# Editing an antibody against a phosphopantetheine-containing protein

A lysine one residue from the end of the target chain stood out at this site, surrounded by acidic, aromatic and small side chains of the starting antibody Fv. The target was a phosphopantetheine-containing protein from Hyphomicrobiales. All structures here were modelled, so every effect on binding is a prediction rather than a measurement.

Target sequence: MSDDIETSTIALIASAGEIKADQITRDTELAELEIDSLVLTEVVMDIEDEHDIEVDLNTAEAWESLKTVGDIVDLVKKLVAAKT

Starting design: VH: EVQLVESGGGLVQPGRSLRLSCTASGFTSEKHAMSWVRQAPGKGLEWVAEIARGGGEEHTEYAESVKGRFTISRDDSKSIVYLQMNSLRTEDTALYYCTRERPFLPLATGEIYFRMDVWGKGTTVTVSS VL: DIQMTQSPSSVSASVGDRVTITCRASQSISNSLNWYQQKPGKAPKLLIYAANRLQSGVPSRFSGSGSGTDFTLTISSLQPEDFASYFCQQAYSNRYTFGGGTKVEME

Numbering is sequential along each chain, and antibody residues are marked heavy or light.

The lysine, target Lys83, formed salt bridges with heavy Glu50 and Glu101. The long CDR-H3 loop paired its backbone with an acidic target strand at Glu54 and Asp56, and laid nonpolar side chains against the target's helical residues Ala62, Leu75 and Leu79. Each variant was made from, and compared with, the best design so far, called the working design.

## Heavy I112T

Predicted affinity decreased with heavy I112T in CDR-H3. The isoleucine had rested against target Lys78, Leu79 and Ala82. Threonine is smaller and more polar, so it probably covered this helical surface less well, although the variant could not be placed reliably enough to tell. The isoleucine stayed.

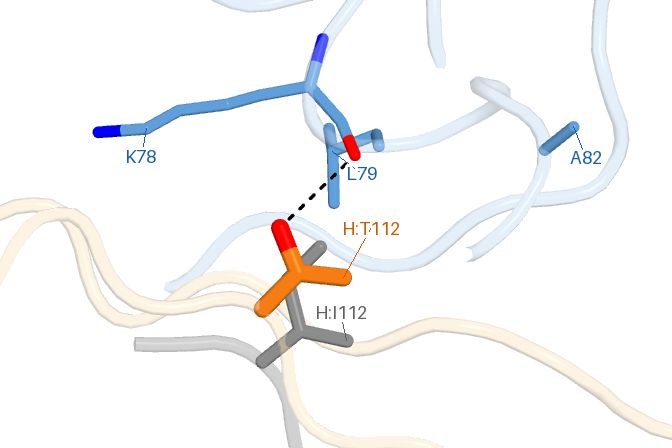
Heavy I112T beside target Lys78, Leu79 and Ala82, with the old side chain gray, the new one orange and the target's residues blue. In every panel, a dashed line is a polar contact in that particular model; the discussion ignores those that don't recur across predictions.

## Heavy F104H

The heavy F104H variant was predicted to bind worse and was dropped. This CDR-H3 phenylalanine had lain across Glu54 and Asp56 of the target strand. The histidine's position was uncertain, leaving only the inference that a smaller, more polar ring made a poorer cover.

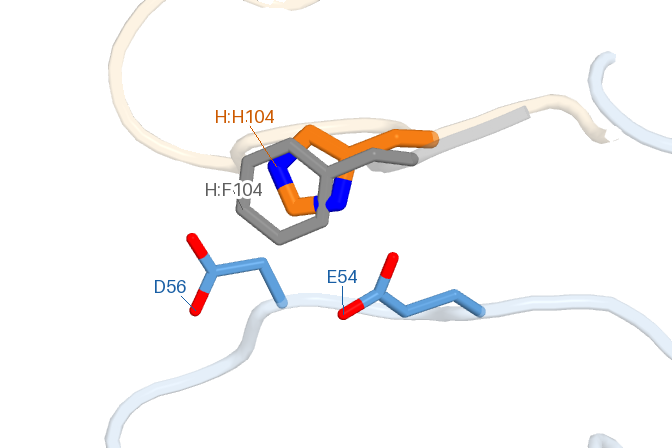
Heavy F104H with target Glu54 and Asp56.

## Heavy P106V

The modelled interface improved with heavy P106V, which entered the working design. Both proline and valine only grazed target Asp56, and the changes appeared elsewhere. Heavy Arg102 gained hydrogen bonds to the backbone of target Asp52 and Ile53, and heavy Leu105 met target Val55, while heavy Ala33 lost contact with target Lys83. Removing proline's constraining ring may have let CDR-H3 settle better along the strand.

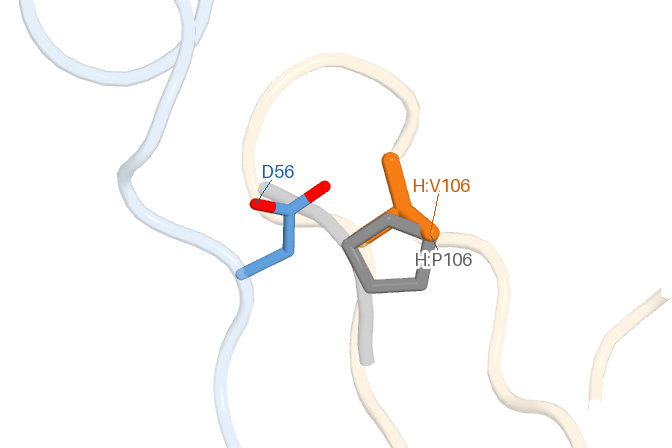
Heavy P106V near target Asp56.

## Heavy R53E/light Y96W

Heavy R53E/light Y96W left predicted affinity about the same and was not kept. In the working design, heavy Arg53 of CDR-H2 only brushed the target, whereas glutamate formed a salt bridge with target Lys83. However, that lysine lost its bridges to heavy Glu50 and Glu101, and its hydrogen bond from light Tyr96 in CDR-L3. The tryptophan found no lasting contact. The pair seems to have exchanged the lysine's partners without net benefit.

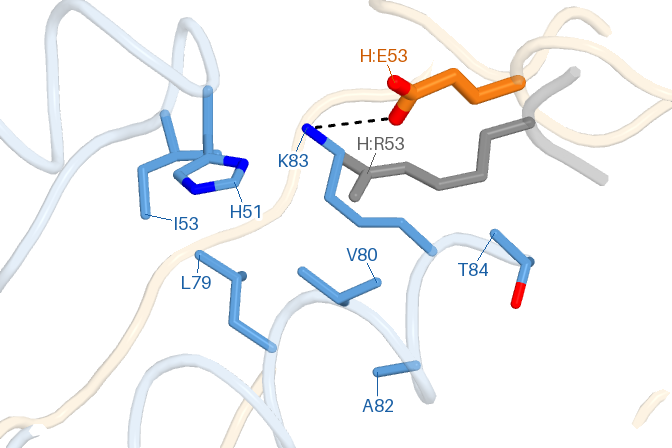
Heavy R53E among target residues including His51, Leu79, Ala82 and Lys83.

## Heavy L107V

Predicted affinity increased with heavy L107V, and the edit was carried forward. Leucine had reached from CDR-H3 to target Val55, Ala62, Leu66 and Leu75. Valine kept the last three, touched target Leu57 in place of Val55, and made a backbone hydrogen bond with target Asp56. Neighbouring heavy Ala108 also came against target Ala62, and heavy Ala33 regained target Lys83. The shorter side chain, well suited to extended backbones, plausibly let the loop sit closer while still occupying this hydrophobic patch.

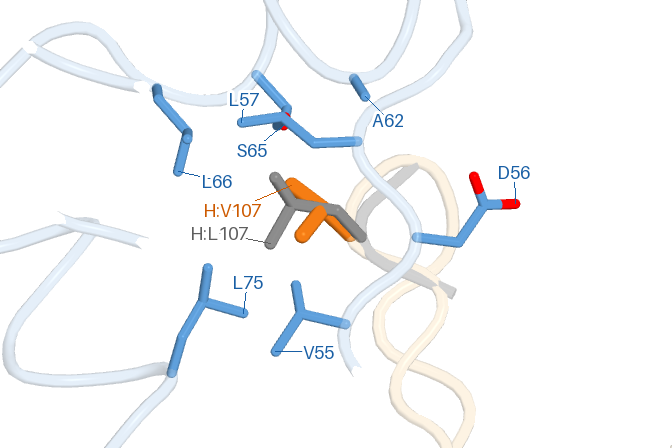
Heavy L107V with target Val55, Asp56, Leu57, Ala62, Leu66 and Leu75.

## Heavy K31L/R102K

With heavy K31L/R102K the antibody was predicted to bind better, and both edits were retained. In CDR-H1, leucine still leaned on target His51 but gave up lysine's hydrogen bond to the backbone of target Glu50. In CDR-H3, the new lysine preserved the salt bridge to target Asp52 and lay against target Ile53, without arginine's hydrogen bonds to the backbone. Light Arg53 also gained a salt bridge with target Glu54. Because the edits came together, neither could be credited alone.

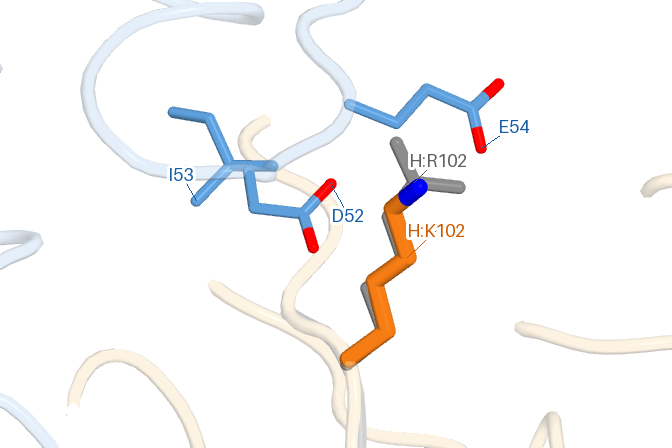
Heavy R102K beside target Asp52, Ile53 and Glu54.

## Heavy R100D

Heavy R100D made the modelled interface deteriorate, so arginine stayed. In the working design, this residue at the base of CDR-H3 formed a salt bridge with target Asp52. Aspartate put a negative charge there instead, probably turning attraction into repulsion. CDR-H1 contacts shifted too: heavy Leu31 lost target His51 and heavy His32 lost target Asp52, and new hydrogen bonds from heavy Thr28 and Ser29 apparently did not compensate.

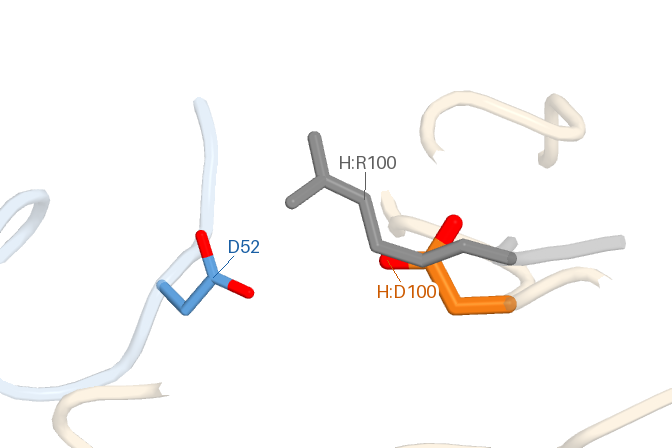
Heavy R100D with target Asp52.

## Heavy E57T

Predicted affinity was essentially unchanged by heavy E57T in CDR-H2, which was not adopted. Glutamate had hardly reached target Thr84. Threonine hydrogen-bonded to that residue's backbone, but heavy His59 lost its contact there. The changes may have cancelled, or a bond to the end of a chain may be worth little.

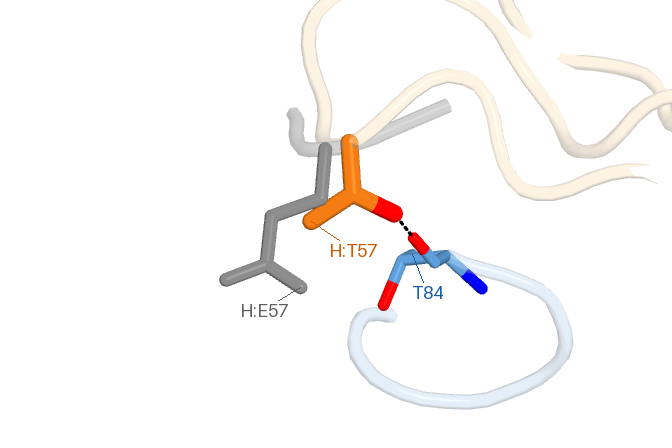
Heavy E57T near target Thr84.

## Heavy P103I

The heavy P103I variant was predicted to bind better and became the working design. Like proline, isoleucine touched target Ile53 and Leu79 and paired its backbone with target Glu54, so the local contacts did not explain the gain. Elsewhere, heavy Arg53 gained hydrogen bonds to the backbone of target Leu79 and Ala82, and heavy Glu101 a salt bridge to target Lys83, while heavy Ile112 lost target Leu79. A small adjustment of CDR-H3 may have helped the antibody engage the target's tail.

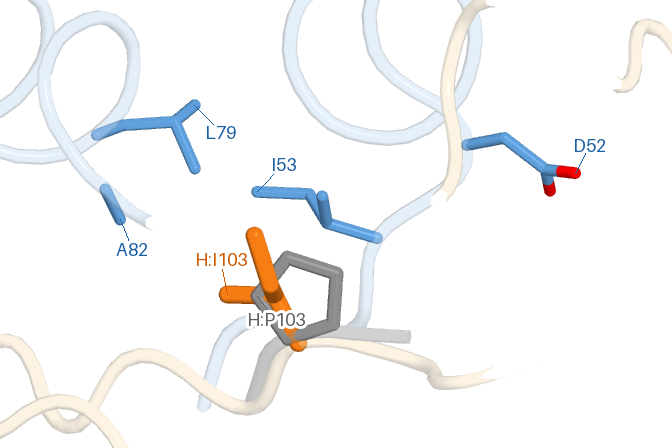
Heavy P103I with target Asp52, Ile53, Leu79 and Ala82.

## Heavy L31Q

Heavy L31Q was predicted to bind about as well as the working design, which kept its leucine. Glutamine maintained the contact with target His51 and restored the hydrogen bond to the backbone of target Glu50 that lysine once made. That bond seemed to add little, perhaps because water could satisfy the same groups.

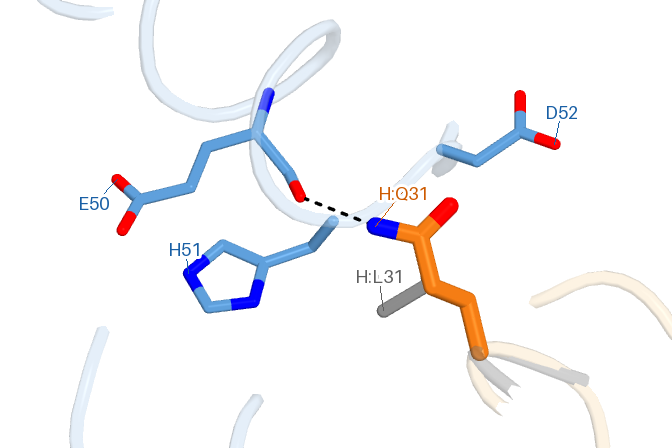
Heavy L31Q beside target Glu50, His51 and Asp52.

## Heavy F104H on the updated design

Predicted affinity decreased again when heavy F104H was made in the updated working design. This time histidine could be placed: it touched and hydrogen-bonded to target Glu54, but lacked phenylalanine's contact with target Asp56. Light Tyr49 also stopped resting against target Glu54. Broad coverage of the strand appeared more valuable than an added polar bond, and phenylalanine stayed.

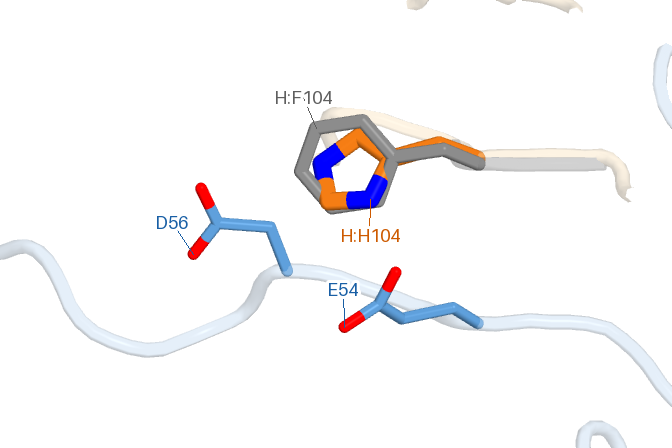
Heavy F104H next to target Glu54 and Asp56.

## Heavy R100Y/V107I

The heavy R100Y/V107I variant was predicted to bind far worse and was discarded. Neither new residue could be located with confidence. Tyrosine removed the charge that had paired with target Asp52, while isoleucine added bulk where valine fitted against target Asp56, Leu57, Ala62, Leu66 and Leu75. Either edit, or both, could have been responsible.

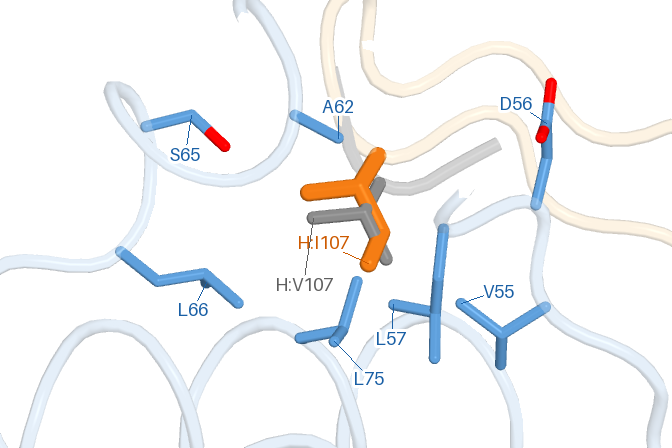
Heavy V107I among target residues including Asp56, Leu57, Ala62, Leu66 and Leu75.

## Heavy H59L

The modelled interface held about steady with heavy H59L in CDR-H2, and the edit was left out. Histidine and leucine both lay against target Thr84, suggesting that this contact did not depend on histidine's polar ring.

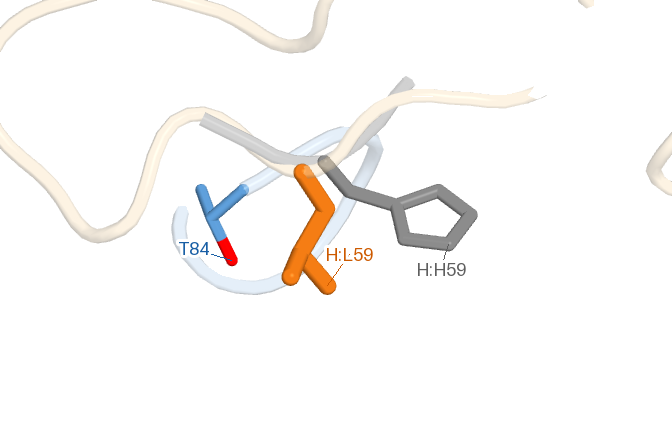
Heavy H59L with target Thr84.

## Heavy R53K

Heavy R53K made no clear difference to predicted affinity, so arginine remained. Arginine had hydrogen-bonded to the backbone of target Leu79, Val80 and Ala82. Lysine lost only the Val80 bond, kept the backbone pairing with target Lys83 and also leaned on that residue. Either positive side chain probably suited the free carbonyl groups at the end of the helix.

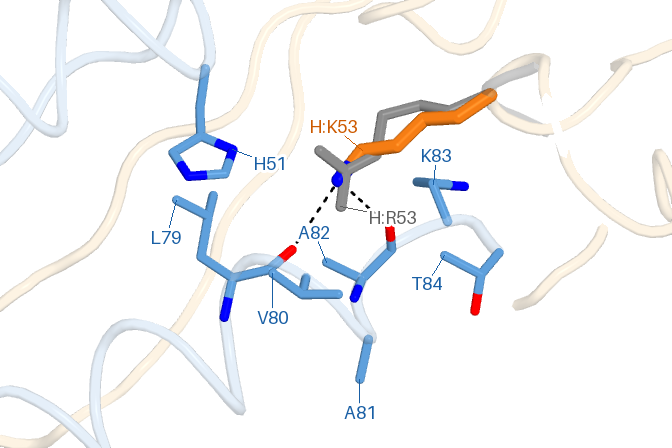
Heavy R53K near target residues including Leu79, Val80, Ala82 and Lys83.

## Heavy R100H

Predicted affinity decreased sharply with heavy R100H, which was rejected. Histidine scarcely reached target Asp52, where arginine had made a salt bridge. Heavy His32 lost its hydrogen bond to the same aspartate, and heavy Leu31 and Ile103 lost target His51 and Ile53, respectively, although new contacts formed at target Leu79 and Lys83. Together with heavy R100D, this suggested that arginine's reach and charge supported the surrounding contacts as well.

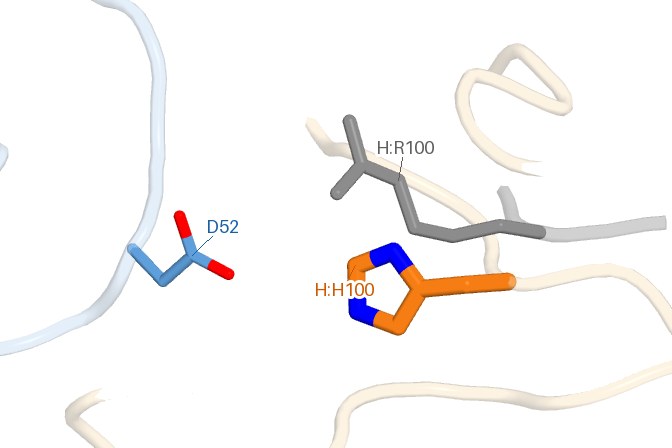
Heavy R100H beside target Asp52.

## The final design

The overall best design carried heavy K31L/R102K/P103I/P106V/L107V and an unchanged light chain. It was predicted to bind far better than the start, and its interface was modelled with confidence.

Final design: VH: EVQLVESGGGLVQPGRSLRLSCTASGFTSELHAMSWVRQAPGKGLEWVAEIARGGGEEHTEYAESVKGRFTISRDDSKSIVYLQMNSLRTEDTALYYCTREKIFLVVATGEIYFRMDVWGKGTTVTVSS VL: DIQMTQSPSSVSASVGDRVTITCRASQSISNSLNWYQQKPGKAPKLLIYAANRLQSGVPSRFSGSGSGTDFTLTISSLQPEDFASYFCQQAYSNRYTFGGGTKVEME

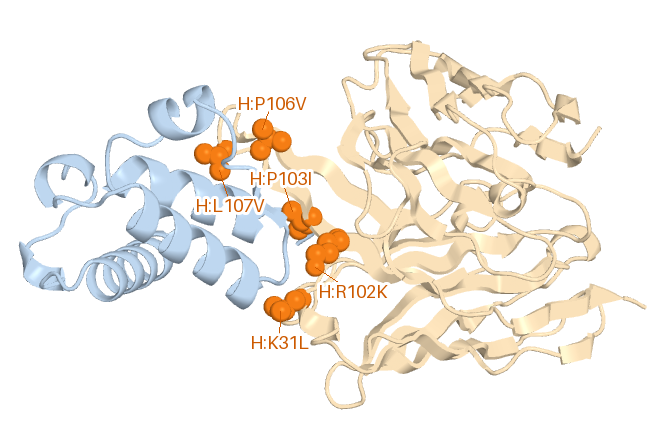
The whole final complex, with the target pale blue, the antibody pale orange and the side chains that differ from the start as orange spheres.

## What this target wanted from a binder

The predictions favored a CDR-H3 whose backbone paired with target Glu54 and Asp56 through heavy positions 103, 105 and 107, with nonpolar side chains on the adjoining hydrophobic surface. Isoleucine at heavy 103 and valine at heavy 106 were preferred to proline, and compact valine at heavy 107 to leucine.

They also favored matching the target's charges. Target Asp52 was best served by arginine at heavy 100, accompanied by heavy Lys102 and His32. Target Lys83 lay among heavy Glu50, heavy Glu101 and light Tyr96, though their individual contributions were not isolated. Heavy positions 31, 53, 57 and 59 tolerated the substitutions tried.

The predictions argued against replacing heavy Arg100 and against putting smaller, more polar residues in place of heavy Phe104 or Ile112. An extra hydrogen bond alone was no assurance of higher predicted affinity.